The target is a polymerase nucleotidyl transferase domain-containing protein from Acetobacteraceae.

Target sequence: MQTSVSHLLSAVALEKLPALCRAHRVRRLDVFGSAVTDTFDDVRSDIDLLVDFEDLPLAGQADLYFGLHDALRALFGRNVDLLTERSIENPYLRRSIEATRQPLYASP

Starting nanobody, numbered sequentially along the chain: QVQLVESGGGLVQPGRSLRLSCAASGYTSNFAYMAWYRQAPGKQRELVASILVGFPPVYADSVKGRFTISRDNGKNTVYLQMNSLKPEDTAVYYCNVLVGAYWGQGTQVTVSS

In silico complex, binder last:
């Protein structure tokens, strides 16, 4: 069966994550939400990611975000919900994220 | 600061089994990614098996059907069950978390008659 790239993540694809993160000035990338809980469908579920960028001037941050978002969708082969720490204003959402977040990448 | 301690390596005859363990400390949460790599003398480090939260485990073609990666949820410990060992499996085995960022000291596995 031709399993779409959105269905399975290859070991080779994930090895590209550090270079992808460095290119987009990522300091830390965490998985949270349904991927961590028993409600995740590894075929159809979006993957929830939380990004913390290096300290950068505000200029260019949007380009890094959208570029990273596109690159992560390509890497994981599915839709990605990409949040930044600043975008979390709802305290209940923040608690939920903190309860499930698991680190995936951190810059050296 | 993350600390990784691998164990379970050794010298074994072909066809036998070993179970590797890696305990990660320094974080209170589970890592989303845990993996085993190996490096044979004169060769580059290669992925053996990995677990990403929410996805099935991934294996190198050379070990599929013989090796099984698993993790102990809540303890940040990853295991590699290595069955039907061959001389070609001889290498230092490294634990990795945070996709390429943190590595253990390695544990030697030698498969020889």

Every structure and every effect on binding described here is a computer prediction, with no laboratory measurement behind it.

Does F55Y make this binder stickier to the target?

Prediction: No, far less sticky. The binder's F55, in CDR2, nestles among the target's L9, F40, I47 and R78. With tyrosine there, the model cannot place the binder reliably. The only addition is a hydroxyl, which suggests that this largely greasy pocket has no room or hydrogen-bond partner for it.

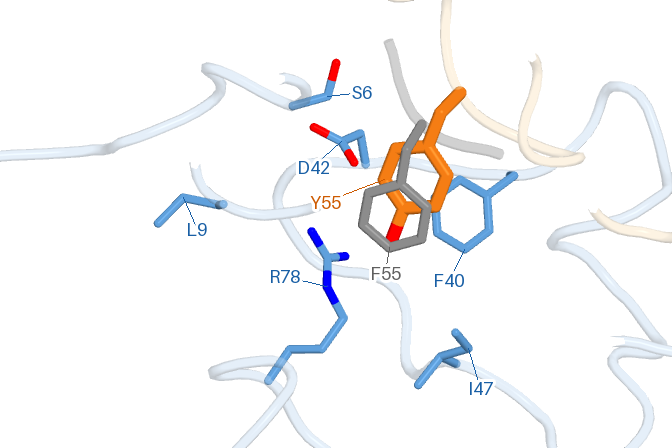
F55Y near the target's L9, F40, I47 and R78, with the old side chain in gray, the new one in orange and target residues in blue. Here and below, any dashes link polar atoms that lie close in one sampled model; the text counts only contacts that most of the models share.

Assuming a variant with Y27R, S29D and L98I were built, would it beat the running best at binding the target?

Prediction: Probably not; it would fall far short. The binder's Y27 rests on the target's P103, S29 skims the same area, and L98 in CDR3 covers the target's P103, L104 and Y105. The variant has no dependable pose. New charges beside a nonpolar strand could be responsible, as could isoleucine's different branching.

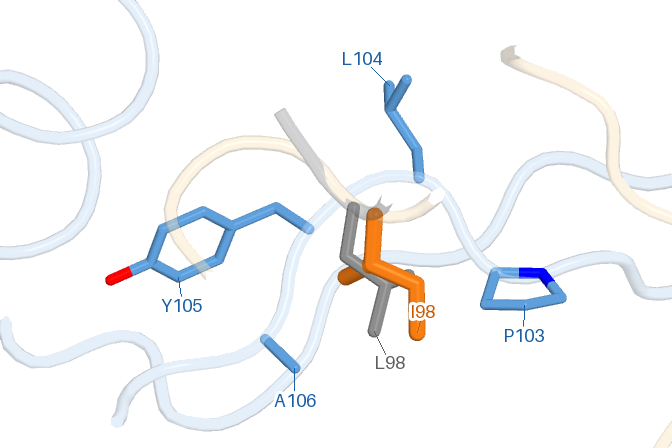
L98I beside the target's P103, L104, Y105 and A106.

Which better describes the variant with S29F, V53I and V58I: a stronger binder than the running best, or a weaker one?

Prediction: A much weaker one. In CDR2, V53 fits against the target's V31 and V36, and V58 against its A11, while CDR1's S29 is peripheral. Every mutation adds bulk, and the complex becomes uncertain. Crowding is plausible, though it cannot be traced to one position.

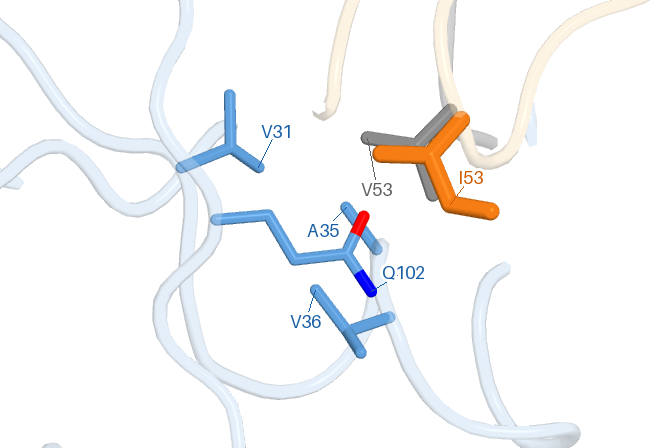
V53I among the target's V31, A35, V36 and Q102.

Does the variant with N30Y, F55E and V99R weaken or strengthen the binder's association with the target?

Prediction: Weakens it greatly. The binder's N30 leans on the target's Q102, F55 fills its pocket, and V99 in CDR3 sits among the target's L14, L17, P18 and L104. No convincing arrangement survives. Two hydrophobic anchors become charged at once, and burying charge without a partner is usually costly.

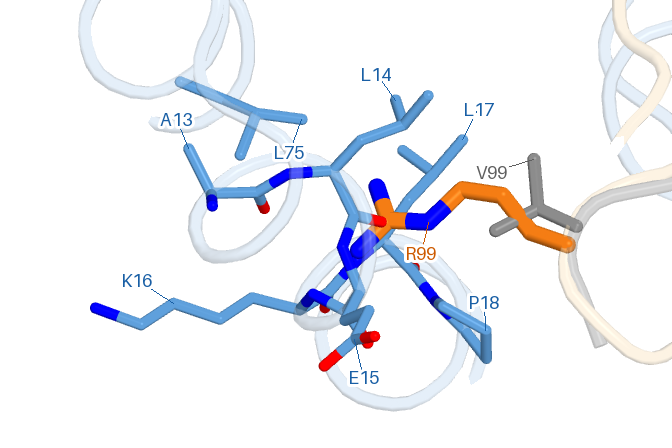
V99R overlaid on the earlier pose, near the target's L14, L17 and P18.

Do L52A, G54Y and F55Y together turn this into a better or a worse binder?

Prediction: A much worse binder. These CDR2 mutations trim a leucine that touches the target's L9, put a ring where glycine grazes its A35, F40 and D42, and repeat the tyrosine at 55. The model finds no clear way to dock the variant. F55Y was damaging alone, so we learn little about the other two.

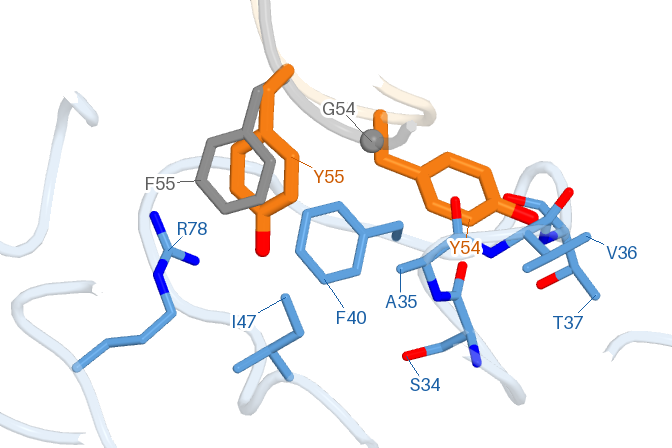
F55Y and G54Y superimposed on the earlier pose, by the target's A35, F40, I47 and R78.

Where does the variant with Y27W, P56R and V99Y land relative to the running best?

Prediction: Below it. The binder's W27 keeps the target's P103 and reaches its R28, and R56 turns a simple contact with the target's D42 into a salt bridge. But Y99 touches only the target's A106, giving up valine's hydrophobic cluster and its backbone hydrogen bond to L104. The binder's F55 also loses the target's L9. These losses apparently outweigh the attractive new charge pair.

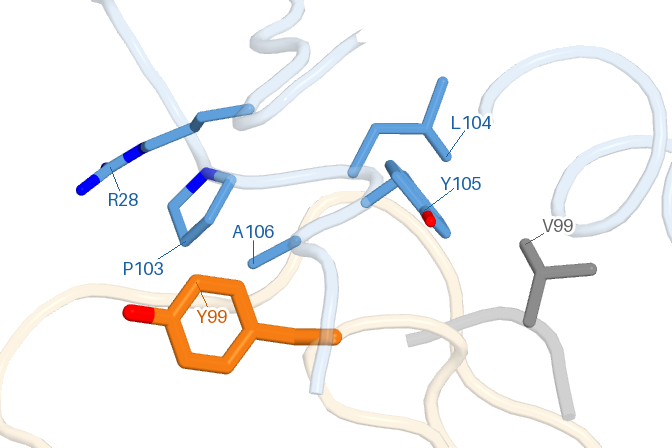
V99Y near the target's P103 to A106, with the old binder overlaid on the new pose.

Do S29K, N30G and V53I make this binder stickier to the target?

Prediction: No, much less sticky. Lysine arrives near the target's R101, glycine removes the side chain lying against its Q102, and isoleucine enlarges the residue facing its V31 and V36. The binder's placement becomes unreliable. V53I has now appeared in two poor variants, but never alone, so it is only a suspect.

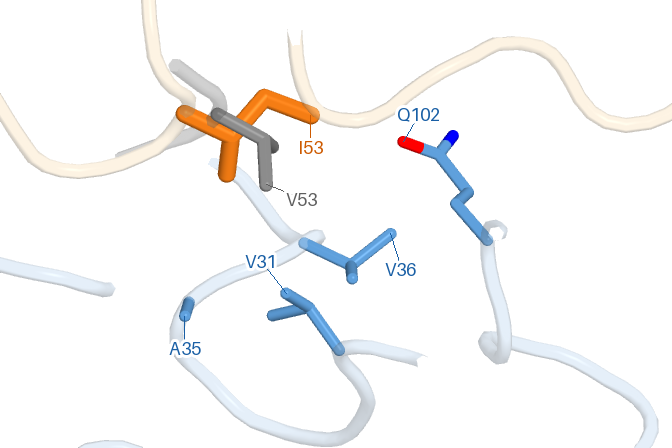
V53I facing the target's V31, A35, V36 and Q102.

If a variant with Y27L, V58L and V99W were built, would it bind the target more tightly than the running best?

Prediction: Most likely, yes. The binder's L27 still meets the target's P103, and L58 touches S10 where valine touched A11. W99 leaves valine's site and spreads across the target's R28, P103, Y105 and A106, a surface that should suit a broad ring. Next door, the binder's L98 trades the target's P103 for P18 and gains a backbone hydrogen bond to A106. Credit cannot yet be divided, and all three mutations carry forward into the new running best.

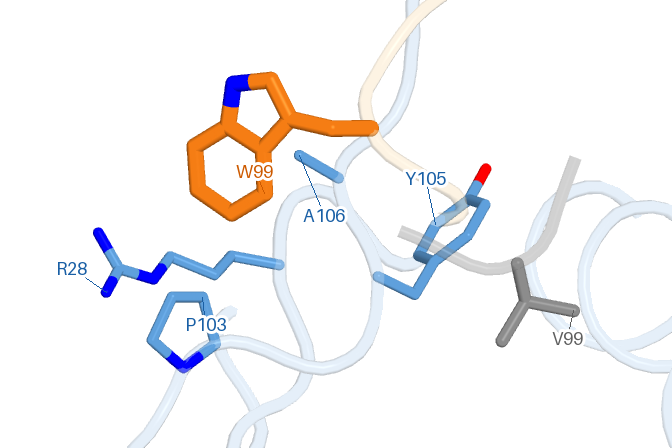
V99W against the target's R28, P103, Y105 and A106, with the old binder set onto the new pose.

With N30Y, A32V and G100S, is the binder stronger or weaker than the running best?

Prediction: Far weaker. The binder's N30 is now marginal, but A32 tucks against the target's V31, Q102 and L104 and hydrogen bonds to the backbone of P103. The binder's G100 makes a similar bond to the target's A106. No trustworthy pose emerges, perhaps because backbones this close leave little room for larger side chains.

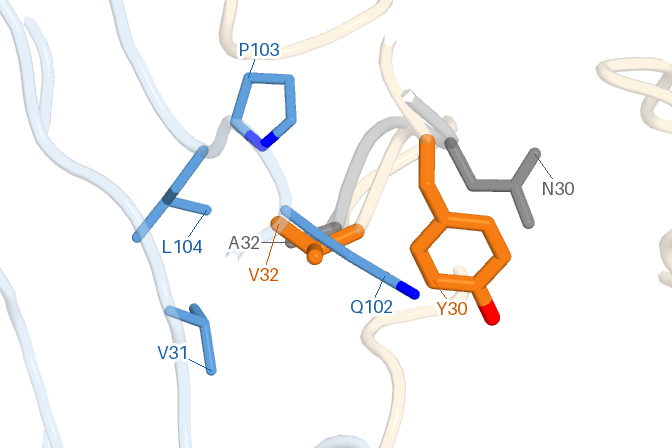
A32V and N30Y overlaid on the earlier pose, beside the target's V31 and Q102 to L104.

Does the reversion W99V weaken or strengthen the association with the target?

Prediction: Weakens it sharply. Valine returns to the target's L14, L17, P18 and L104 and restores its backbone bond to L104, while the binder's L98 swaps the target's P18 back for P103. Tryptophan's contacts with the target's R28, Y105 and A106 are given up. This single mutation isolates W99 as a major contributor, probably through both its ring and the CDR3 arrangement that comes with it.

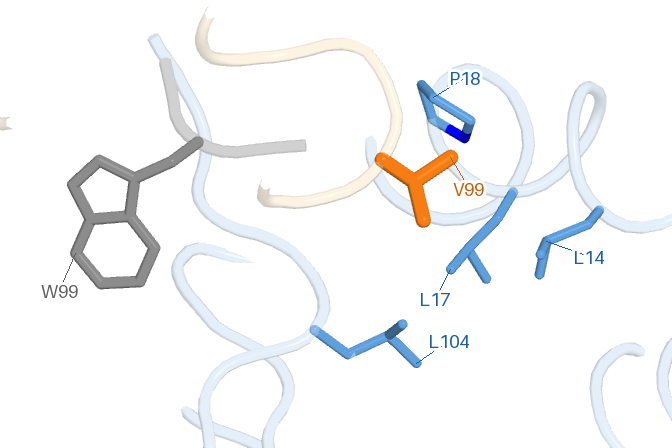
W99V near the target's L14, L17, P18 and L104, with the old binder overlaid on the new pose.

Would S29L, F31G and L52W make for a better or a worse binder?

Prediction: A far worse binder. Beside the peripheral S29, the binder's F31 lies on the target's P103, and glycine strips that ring away. L52, only lightly touching the target's F76 and L104, becomes much bulkier. The model cannot settle on a complex, and either lost packing or crowding might explain it.

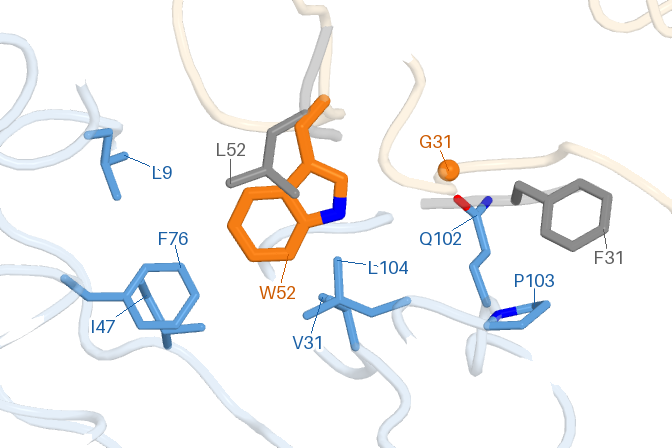
L52W and F31G superimposed on the earlier pose, near the target's F76, P103 and L104.

Where do L27I, L58G and L98V put the binder relative to the running best?

Prediction: Far below it. These leucines contact, respectively, the target's P103, its S10, and its P18, L104 and Y105. Without them, the binding geometry is uncertain. Isoleucine and valine keep the greasy character but branch closer to the backbone, so shape may matter here, although glycine at 58 could also be the cause.

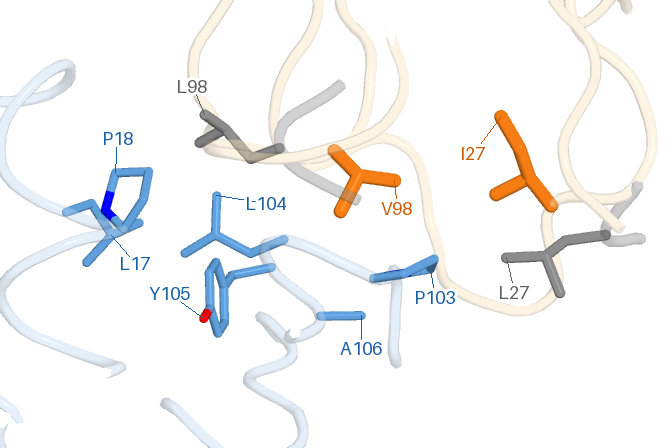
L98V and L27I set onto the earlier pose, by the target's P18 and P103 to A106.

Does N30G alone make the binder stickier?

Prediction: No, far less sticky. Asparagine and glycine both merely brush the target's Q102 and P103, and the binder's L58 even gains the target's A11. The contacts do not explain the drop. One possibility is that asparagine helps hold CDR1 in shape, while glycine loosens it.

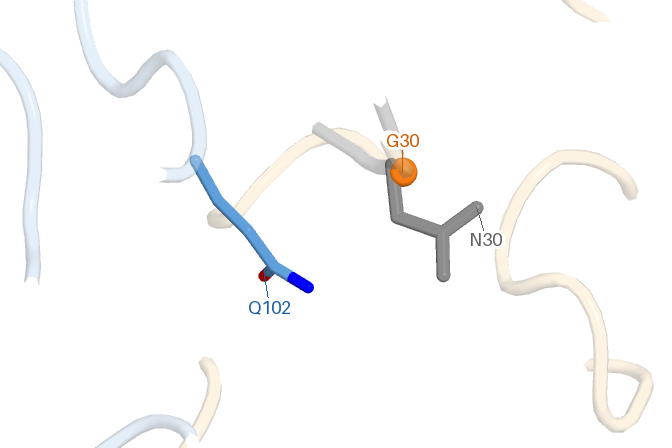
N30G next to the target's Q102.

Assuming the L58V variant were built, would it beat the running best?

Prediction: Most likely, yes. Leucine touches the target's S10, whereas valine settles along A11, V12 and A13. The binder's L52 gains the target's V12 and F76, and P56 trades the target's D42 for L9, though framework residue Y37 loses its packing against the target's E15. The shorter side chain seems to let CDR2 sit more snugly. This return to the starting residue is kept in the running best.

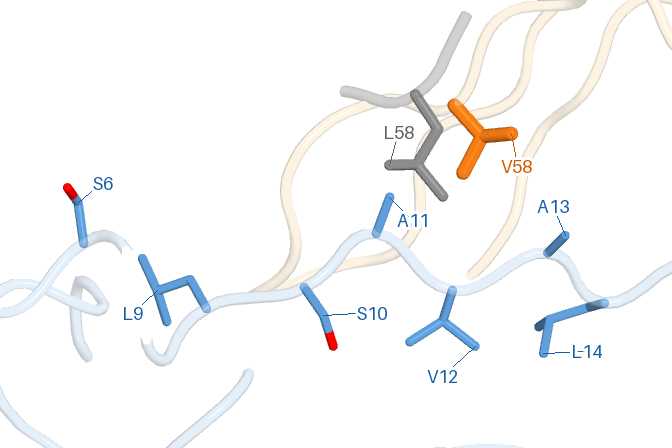
L58V along the target's loop from L9 to L14.

Is the variant with S29D, L52S and V97W a stronger or a weaker binder than the running best?

Prediction: A much weaker one. The binder's L52 now sits among the target's V12, L14 and F76, a hydrophobic patch that small, polar serine should fill poorly. S29 and V97 are only at the fringe, near the target's P103 and L104. The variant cannot be positioned with confidence, and losing the leucine is one reasonable explanation.

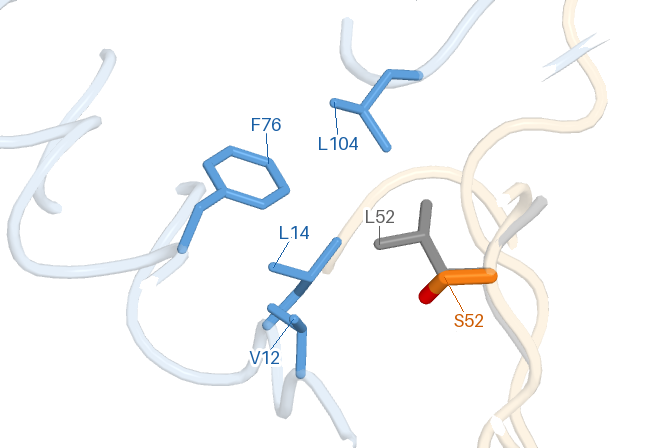
L52S overlaid on the earlier pose, among the target's V12, L14, F76 and L104.

Do S29Q, Y33N and L98V weaken or strengthen the association?

Prediction: They weaken it. The binder's Q29 gains the target's P103, but N33 keeps only L104 where tyrosine also reached L14. V98 touches the target's P103, Y105 and A106, losing leucine's L14, P18 and L104 and its backbone bond to A106. The whole binder shifts: its framework L47 makes new contacts, while L52 slips off the target's V12 and L14. Thinner hydrophobic coverage is a likely cause.

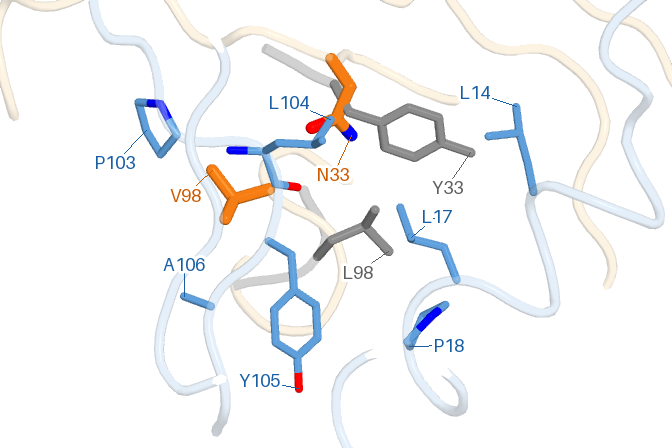
L98V and Y33N near the target's L14, P18 and P103 to A106.

Do S29V, S50L and L98P give a better or a worse binder?

Prediction: A much worse binder. The two serines hardly engage the target, lying near its P103 and V12, but the binder's L98 is central. Proline shortens that side chain, constrains the loop and lacks a backbone NH for hydrogen bonding. That could be why no credible pose appears, though the other mutations may contribute.

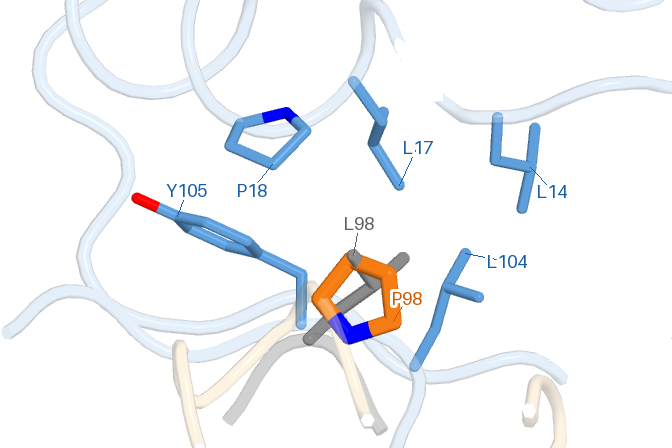
L98P superimposed on the earlier pose, beside the target's L14, P18, L104 and Y105.

Where does the variant with S50Q, L52W and P57W land against the running best?

Prediction: Well below it. All three mutations enlarge CDR2 where it faces the target's A11, V12, L14 and F76, and the docking becomes unreliable. The binder's S50 and P57 make only glancing contact, but that need not mean there is spare room around them.

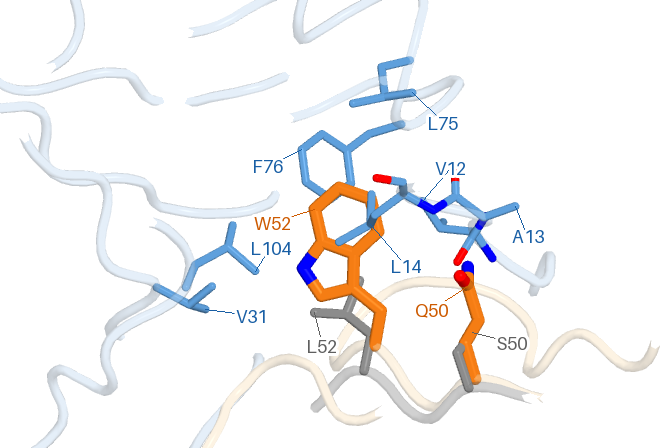
L52W and S50Q overlaid on the earlier pose, near the target's V12, L14 and F76.

Do N30H, P56S and P57W make this binder stickier to the target?

Prediction: No, far less sticky. The binder's P56 lies along the target's L9, S10 and A11, while N30 and P57 are at the margins. The model offers no firm pose. Removing consecutive prolines may cost CDR2 its shape, but the CDR1 mutation cannot be ruled out.

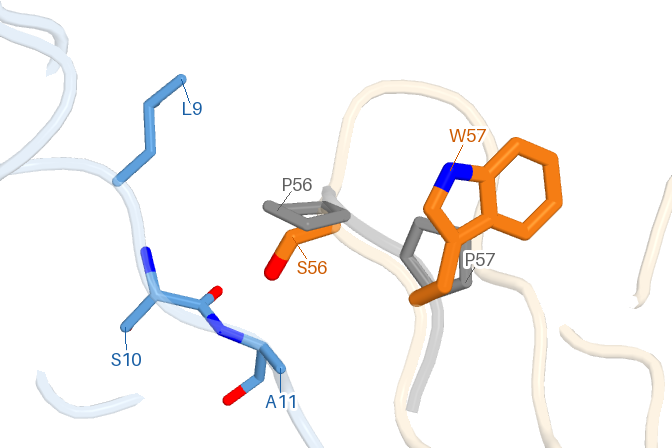
P56S and P57W set onto the earlier pose, alongside the target's L9, S10 and A11.

The best design overall is the one produced by L58V, which differs from the start only by Y27L and V99W. It is predicted to bind better than the starting nanobody, with moderate confidence in the modelled interface.

Final sequence: QVQLVESGGGLVQPGRSLRLSCAASGLTSNFAYMAWYRQAPGKQRELVASILVGFPPVYADSVKGRFTISRDNGKNTVYLQMNSLKPEDTAVYYCNVLWGAYWGQGTQVTVSS

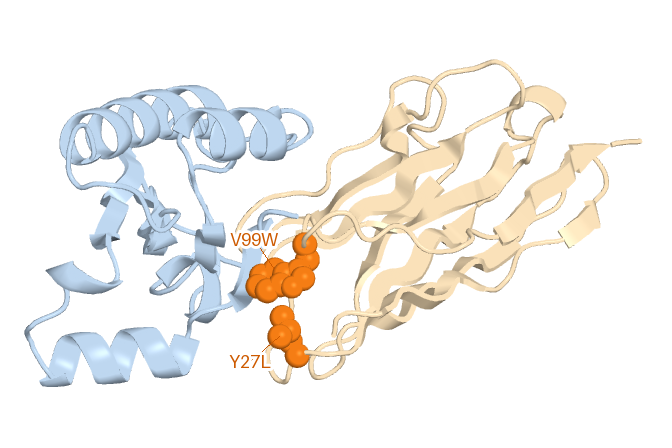
The final complex, with the target in pale blue, the binder in pale orange and the side chains that differ from the start as orange spheres.

The predictions favor a binder that covers two largely hydrophobic regions of this target. One centers on the strand from Q102 to A106. Here the binder's W99 has the clearest support, laying a broad ring over the target's R28, P103, Y105 and A106. The binder's L98 and Y33 bridge the target's L104 and L14, and L27 and F31 cover its P103, although Y27L was never tested alone. Small residues at binder positions 32 and 100 appear to suit the close backbone pairing, which L98 shares.

The other region includes the target's L9 to L14 loop and nearby V31, V36, I47 and F76, all met by CDR2. The models prefer phenylalanine to tyrosine at binder position 55 and valine to leucine at 58, with L52, V53 and P56 completing the nonpolar surface.

The predictions argue against glycine at 30, even though N30 makes little contact. More tentatively, because these mutations came in groups, they discourage charging the hydrophobic anchors, replacing L98, adding bulk to CDR2, removing its prolines, or giving up nonpolar packing for a salt bridge.